The surface covered by this nanobody took in several strands, one side of a helix and the neighbouring loops of a glutaredoxin domain-containing protein from Actinomycetes. All structures and binding effects described here were computed, and none was measured in an experiment.

Target sequence: MVAPRMRTVPVAIYGHRWCGITQLIRRALDRAGIGYDYVDLDEHPSVYSRLEALTSGRLRTPVVHIDGEWLMEPSLRQVQAVLARHGVRL

Starting nanobody: EVQLVESGGGLVQAGGSLRLSCVASGIDISIEVMAWYRQPPGNERDWVATIVESKTYYADSVKGRFTVSRDNAKNTLYLQMNSLEPEDTATYYCWDPLLGIWGQGTLVTVSS

Modelled complex:
Amino acid sequence: MVAPRMRTVPVAIYGHRWCGITQLIRRALDRAGIGYDYVDLDEHPSVYSRLEALTSGRLRTPVVHIDGEWLMEPSLRQVQAVLARHGVRL
Amino acid sequence: EVQLVESGGGLVQAGGSLRLSCVASGIDISIEVMAWYRQPPGNERDWVATIVESKTYYADSVKGRFTVSRDNAKNTLYLQMNSLEPEDTATYYCWDPLLGIWGQGTLVTVSS
Repeated sequence: MVAPRMRTVPVAIYGHRWCGITQLIRRALDRAGIGYDYVDLDEHPSVYSRLEALTSGRLRTPVVHIDGEWLMEPSLRQVQAVLARHGVRL
Repeated sequence: EVQLVESGGGLVQAGGSLRLSCVASGIDISIEVMAWYRQPPGNERDWVATIVESKTYYADSVKGRFTVSRDNAKNTLYLQMNSLEPEDTATYYCWDPLLGIWGQGTLVTVSS
């Protein structure tokens, strides 16, 4: 799609290509025209190590970060609720 | 305390160039995911670029004109902006999405 995606609220997703939850969230954002950064943790082991350190070894993926709010292994409903607090509807 | 401090903004004529800096303290910028956002006067913030390790990603509106890089020895993120247009006028912010930290911003004004 050549049309600009909305990226006024920063969204980042850290996950694995094989993870169903990760891809479900990405598809929902794609359908809604919401831009995000996606970091594949299998391709970026230094980012994975950084996340492990930040969570003291209790990392659960995906991690979804929305303008200062961390979500570990969230449901799509949880992602929708956080986005709504930042003025973004899925 | 983690801080991000942007600098290098100013007034430049269309077609000109500027390099913005984001100096980090309290973190090792070489391992962070970092991004640039901008906020035009009276408008919402908008994504400019993201760097993940050696990989870089750009908004379509800046591709080919802007380059993000970092200098690990100086713990600094850069945004090289070439072929500037009046539509690039904005306050530019660096952003660390893992920590949820914004810098204070640096104003770029592009005059025609």

Residues are numbered sequentially along each chain, not by an antibody scheme. In the starting model, the binder's CDR1 faced the target helix at Val47 and Arg50, CDR2 met Asp37, Val39 and His44, and CDR3 reached from Pro10 across to Tyr14 and His65. Framework residues covered the target's Arg7, Thr8, Pro10 and Asp67. Each mutant was made from the running best and compared with it.

The first mutation, L98T, replaced a CDR3 leucine that lay against the target's Tyr14, Arg50 and Leu51 and made a backbone hydrogen bond to Trp70. It was predicted to strengthen binding and became the running best. The threonine hydrogen-bonded to Tyr14, while its backbone bonded to Tyr14 and His65. A compact polar residue may have let the loop settle closer to the strands.

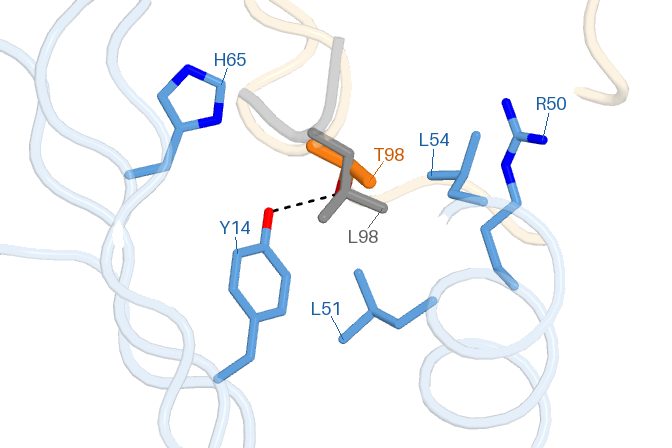
L98T among the target's Tyr14, Arg50, Leu51, Leu54 and His65, with the old side chain gray, the new one orange and target residues blue. Dashes in these pictures mark polar contacts in a single prediction; some don't hold up in repeat predictions, and the text doesn't count them.

Y58M changed a CDR2 tyrosine that only grazed the target's Met1. It was predicted to be tolerated, with no gain, and was not kept. Methionine found no lasting partner, as might be expected at the edge of the site. Binder Thr98 lost its backbone bond to His65, apparently at little cost.

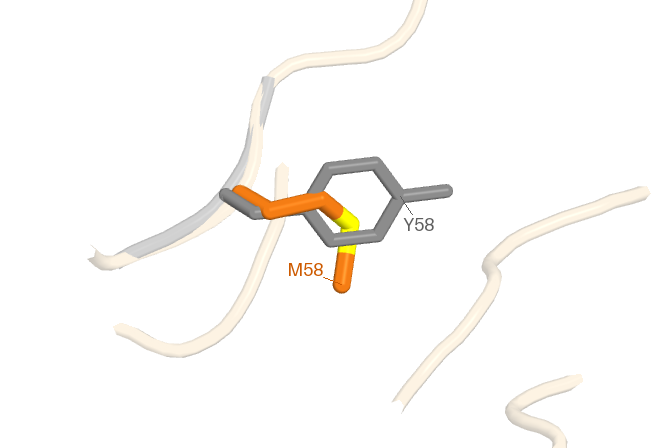
Y58M, with no target residue near enough to be drawn.

In CDR2, T50I removed a threonine that rested on the target's Asp37 and hydrogen-bonded to it. This mutant ranked far worse, and its placement on the target was uncertain. Isoleucine shares threonine's branching but lacks the hydroxyl, so it probably crowded the carboxylate without offering it a partner.

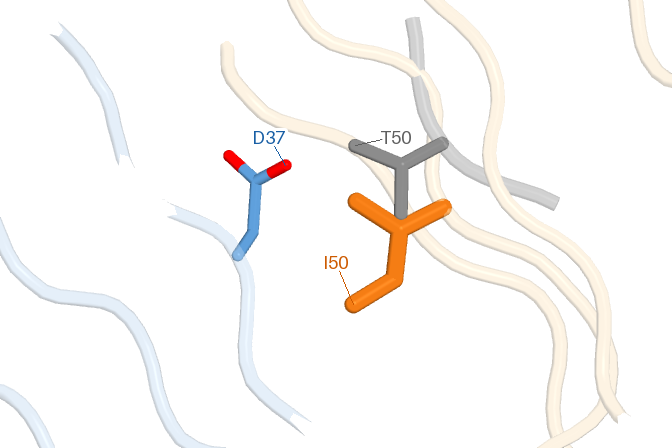
T50I beside the target's Asp37.

E53H altered the CDR2 glutamate that sat against the target's His44 and hydrogen-bonded to both His44 and Ser46. It was predicted to weaken binding. The histidine merely brushed His44, suggesting that its ring could not reproduce the glutamate's polar contacts.

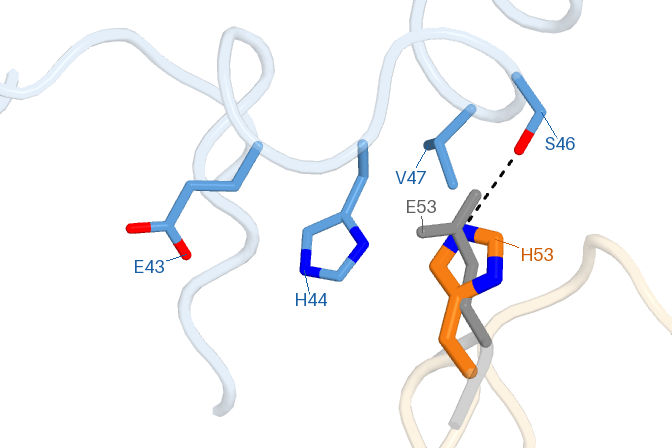
E53H near the target's Glu43, His44, Ser46 and Val47.

G100N added a side chain to CDR3 where glycine made only glancing contact with the target's His65. The mutant was expected to be a much weaker binder. Asparagine did pack against His65 and hydrogen-bond to it, but binder Trp95 traded Asp67 for His65, and Thr98 lost its backbone bond to that histidine. The loop may have needed glycine's small size or backbone freedom.

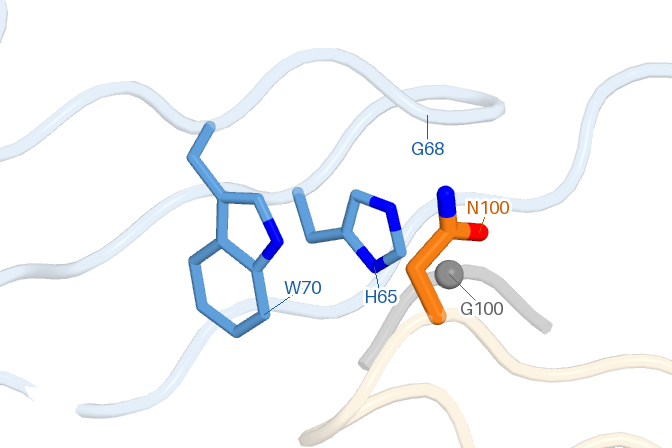
G100N with the target's His65, Gly68 and Trp70.

G100Y put an aromatic ring on the same glycine, next to the target's His65. It too was predicted to be severely damaging, and no reliable binding arrangement emerged. Together, these substitutions suggested little room for a side chain here.

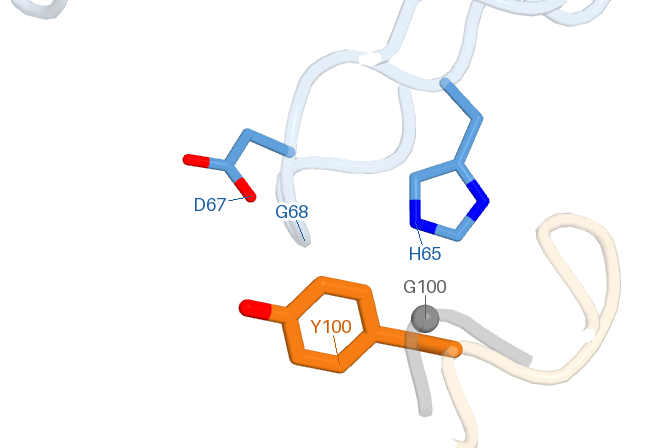
G100Y with the target's His65, Asp67 and Gly68.

One residue earlier, L99F enlarged a leucine that leaned on the target's Leu54. It underperformed badly in silico. Phenylalanine kept Leu54 and also reached Arg50, while binder Thr98 lost its backbone bond to His65. That bond had also disappeared harmlessly in Y58M, so the contacts did not explain the drop, although a rigid ring may have fitted awkwardly against the helix.

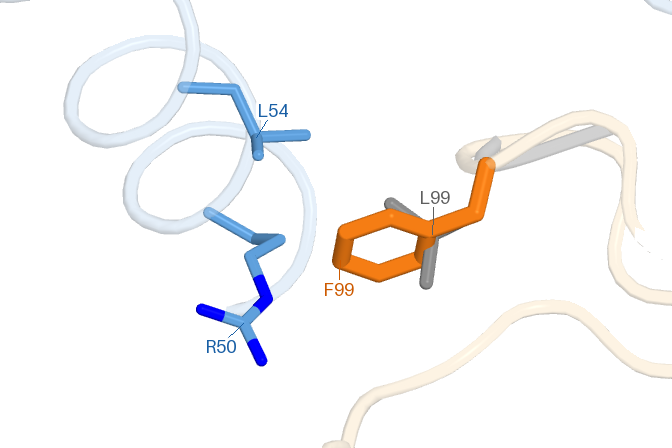
L99F facing the target's Arg50 and Leu54.

T98Y exchanged the newly introduced threonine, which bonded to the target's Tyr14 and through its backbone to His65, for tyrosine. Predicted binding weakened sharply, and the model could not place the nanobody with confidence. A site that preferred threonine to leucine was probably too tight for an aromatic ring.

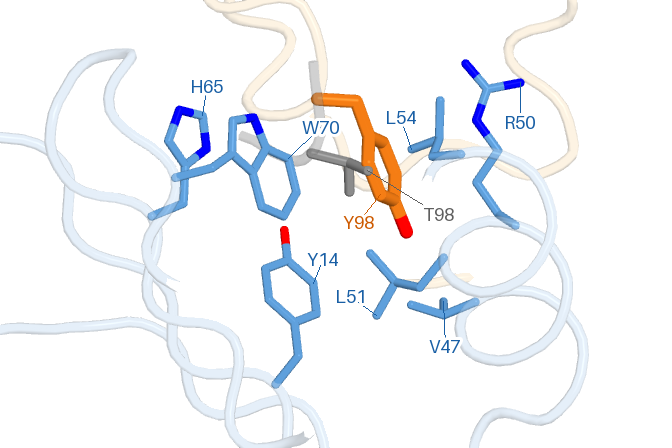
T98Y surrounded by the target's Tyr14, Val47, Arg50, Leu51, Leu54, His65 and Trp70.

W95S cut back the CDR3 tryptophan that lay across the target's Pro10 and Asp67. The mutant ranked much worse, with no dependable model of the complex. Proline rings pack well against aromatic faces, and serine presumably left that surface uncovered.

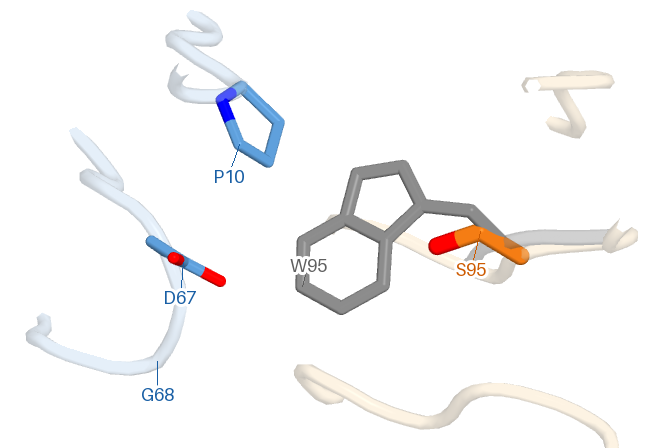
W95S laid onto the earlier design's pose, with the target's Pro10, Asp67 and Gly68.

T50R offered a positive charge in place of the threonine bonded to the target's Asp37. The change was predicted to be highly damaging and left the binding mode unresolved. Arginine can pair with aspartate, but it was probably too long for a gap that threonine already spanned.

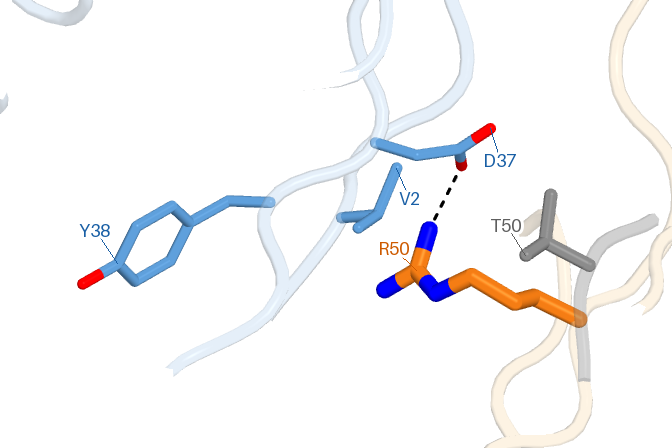
T50R near the target's Val2, Asp37 and Tyr38.

In CDR1, I31R replaced an isoleucine resting on the target's Arg50. A far weaker binder was expected. The new arginine only skimmed Ser46 and Val47, and the packing against Arg50 was gone, plausibly because the like charges repelled each other.

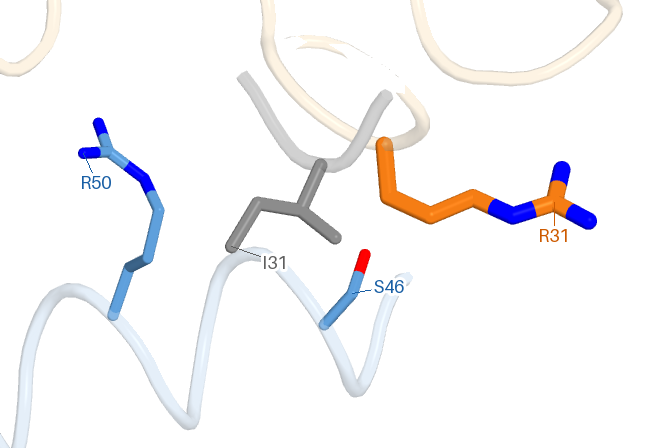
I31R beside the target's Ser46 and Arg50.

I27L reshaped another CDR1 isoleucine, one only just within reach of the target's Arg50. It ranked about level with the running best and was not adopted. Leucine had no persistent target contact, and binder Thr98 again lost its backbone bond to His65. Position 27 seemed to contribute little directly.

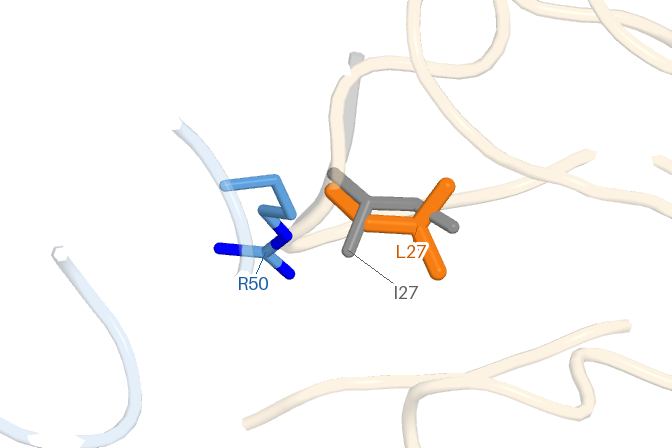
I27L and the target's Arg50.

P97Y replaced a CDR3 proline that packed against the target's Ala12 and made a backbone hydrogen bond to His65. It was predicted to be advantageous, and L98T/P97Y became the running best. Tyrosine kept the backbone bond, spread over Pro10, Val11, Ala12 and Asp37, and hydrogen-bonded to Arg7 and Asp37. The ring probably filled space that proline had left open, with its hydroxyl reaching the charged rim. This evidently outweighed some losses: binder Arg45 gave up its salt bridge to Asp67, and Thr98 released Tyr14 while coming to rest on Arg50.

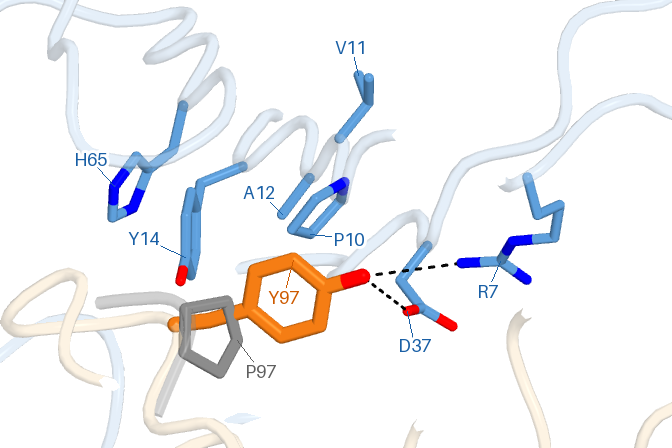
P97Y among the target's Arg7, Pro10, Val11, Ala12, Tyr14, Asp37 and His65.

E53R reversed the charge of the glutamate bonded to the target's His44 and Ser46. It underperformed by a wide margin in silico, and no trustworthy pose was found. These residues lay at the start of the helix, where the helix dipole tends to favor negative charge, so a long cation was probably a poor match.

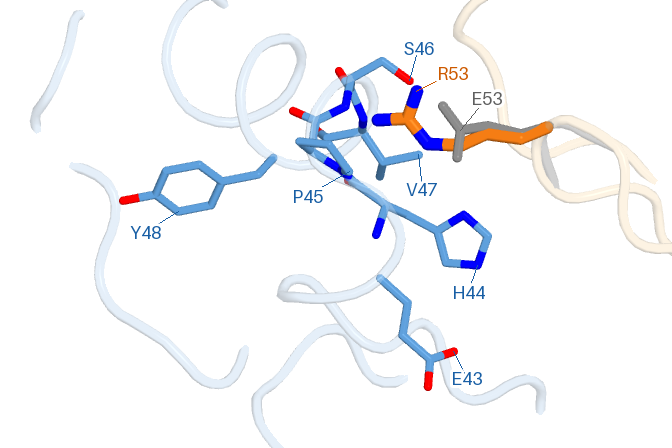
E53R laid onto the earlier design's pose, near the target's Glu43, His44, Pro45, Ser46, Val47 and Tyr48.

W95Q tried a medium-sized polar residue in place of the tryptophan covering the target's Pro10 and Asp67. It was predicted to weaken binding greatly, and the nanobody's position was again in doubt. Like serine, glutamine lacked the broad, flat face that this patch appeared to need.

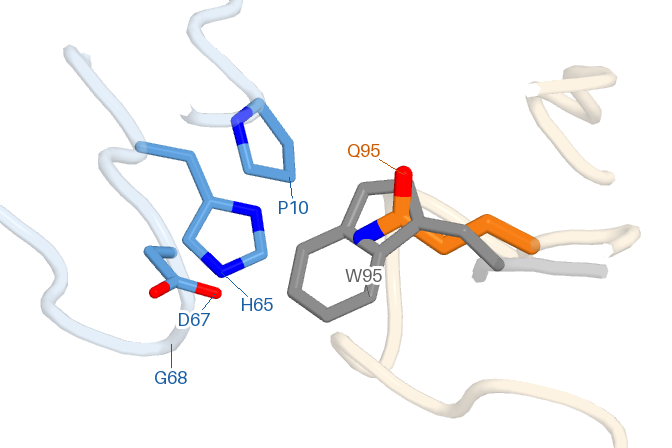
W95Q with the target's Pro10, His65, Asp67 and Gly68.

E53S shortened the glutamate that engaged the target's His44 and Ser46. The ranking hardly moved, so glutamate stayed. Serine kept a hydrogen bond to His44, though not to Ser46. Negative charge thus seemed dispensable, and the His44 bond, absent with histidine, may have mattered more.

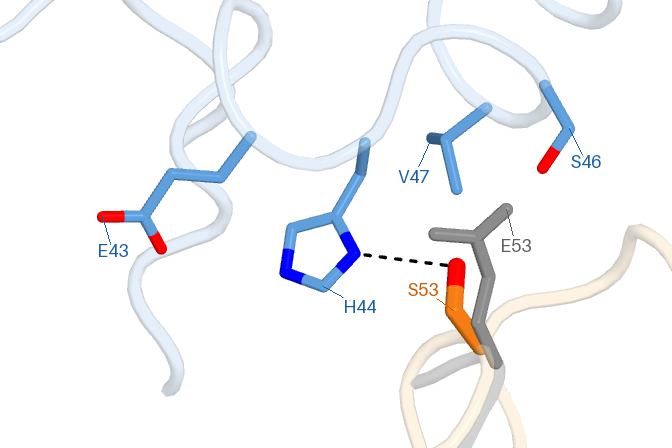
E53S near the target's Glu43, His44, Ser46 and Val47.

Next door, V52Q made a polar residue of the valine nestled against the target's Val39 and His44. It was predicted to be tolerated but was not carried forward. Glutamine still packed against Val39 and hydrogen-bonded to His44 and the Tyr38 backbone. Binder Tyr97 gained packing on His65 but lost its bond to Arg7, while Val33 slipped off Val47 and Thr98 off Arg50. The gains and losses may have cancelled.

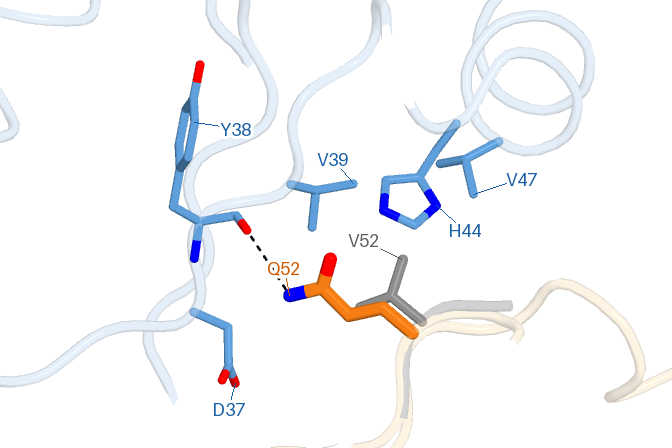
V52Q with the target's Asp37, Tyr38, Val39, His44 and Val47.

L99M swapped a leucine that by now only brushed the target's Arg50, Leu54 and His65. Predicted binding was essentially unchanged, and leucine was retained. Methionine just reached Arg50, and the binder lost the Tyr97 bond to Arg7 and the Thr98 packing on Arg50. A flexible chain was perhaps easier to accommodate than phenylalanine, although that had been tested before P97Y.

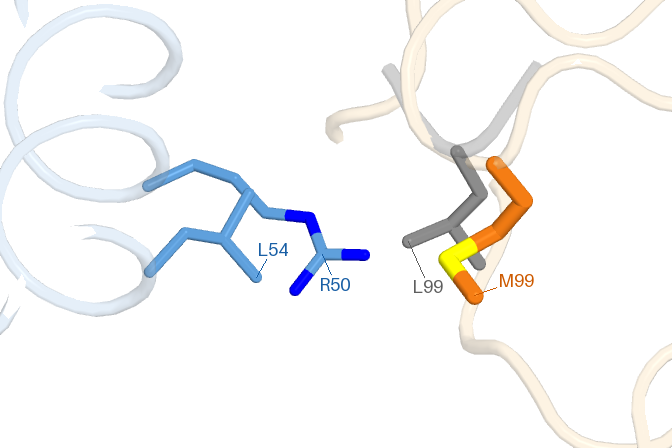
L99M facing the target's Arg50 and Leu54.

I31T reduced the isoleucine that now lay against the target's Ser46 and Arg50. It ranked neither better nor worse, leaving the running best in place. Threonine preserved the packing on Arg50, binder Val33 reached the target's Tyr14, and binder Glu53 bonded to the Ser46 backbone. A compact, uncharged residue seemed sufficient here.

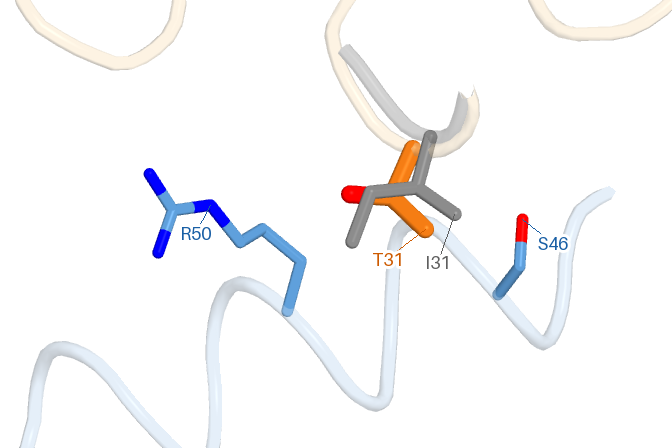
I31T beside the target's Ser46 and Arg50.

The best design overall was L98T/P97Y, which ranked far better than the starting nanobody and had a confidently modelled interface.

Final sequence: EVQLVESGGGLVQAGGSLRLSCVASGIDISIEVMAWYRQPPGNERDWVATIVESKTYYADSVKGRFTVSRDNAKNTLYLQMNSLEPEDTATYYCWDYTLGIWGQGTLVTVSS

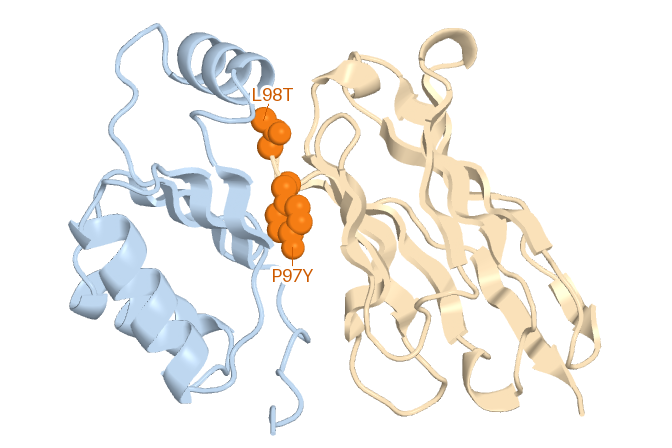
The final complex, with the target pale blue, the binder pale orange and the side chains changed by L98T/P97Y as orange spheres.

For this target, the predictions favored aromatic cover around Pro10, supplied by the binder's Trp95 and Tyr97 alongside framework Tyr37 and Trp102. The target's Asp37 was best served by hydroxyls, from binder Thr50 and Tyr97. The rest of CDR3 called for restraint, with a small residue at 98, leucine or methionine at 99, and glycine at 100. Near the target's His44, the models accepted glutamate or serine at binder position 53 and valine or glutamine at 52. The target's Arg50 suited a compact neutral residue at 31 and formed a salt bridge with binder Glu32, which was never varied. The predictions argued against arginine at 31, 50 or 53, isoleucine at 50, histidine at 53, aromatic rings at 98 to 100, and smaller polar replacements for Trp95.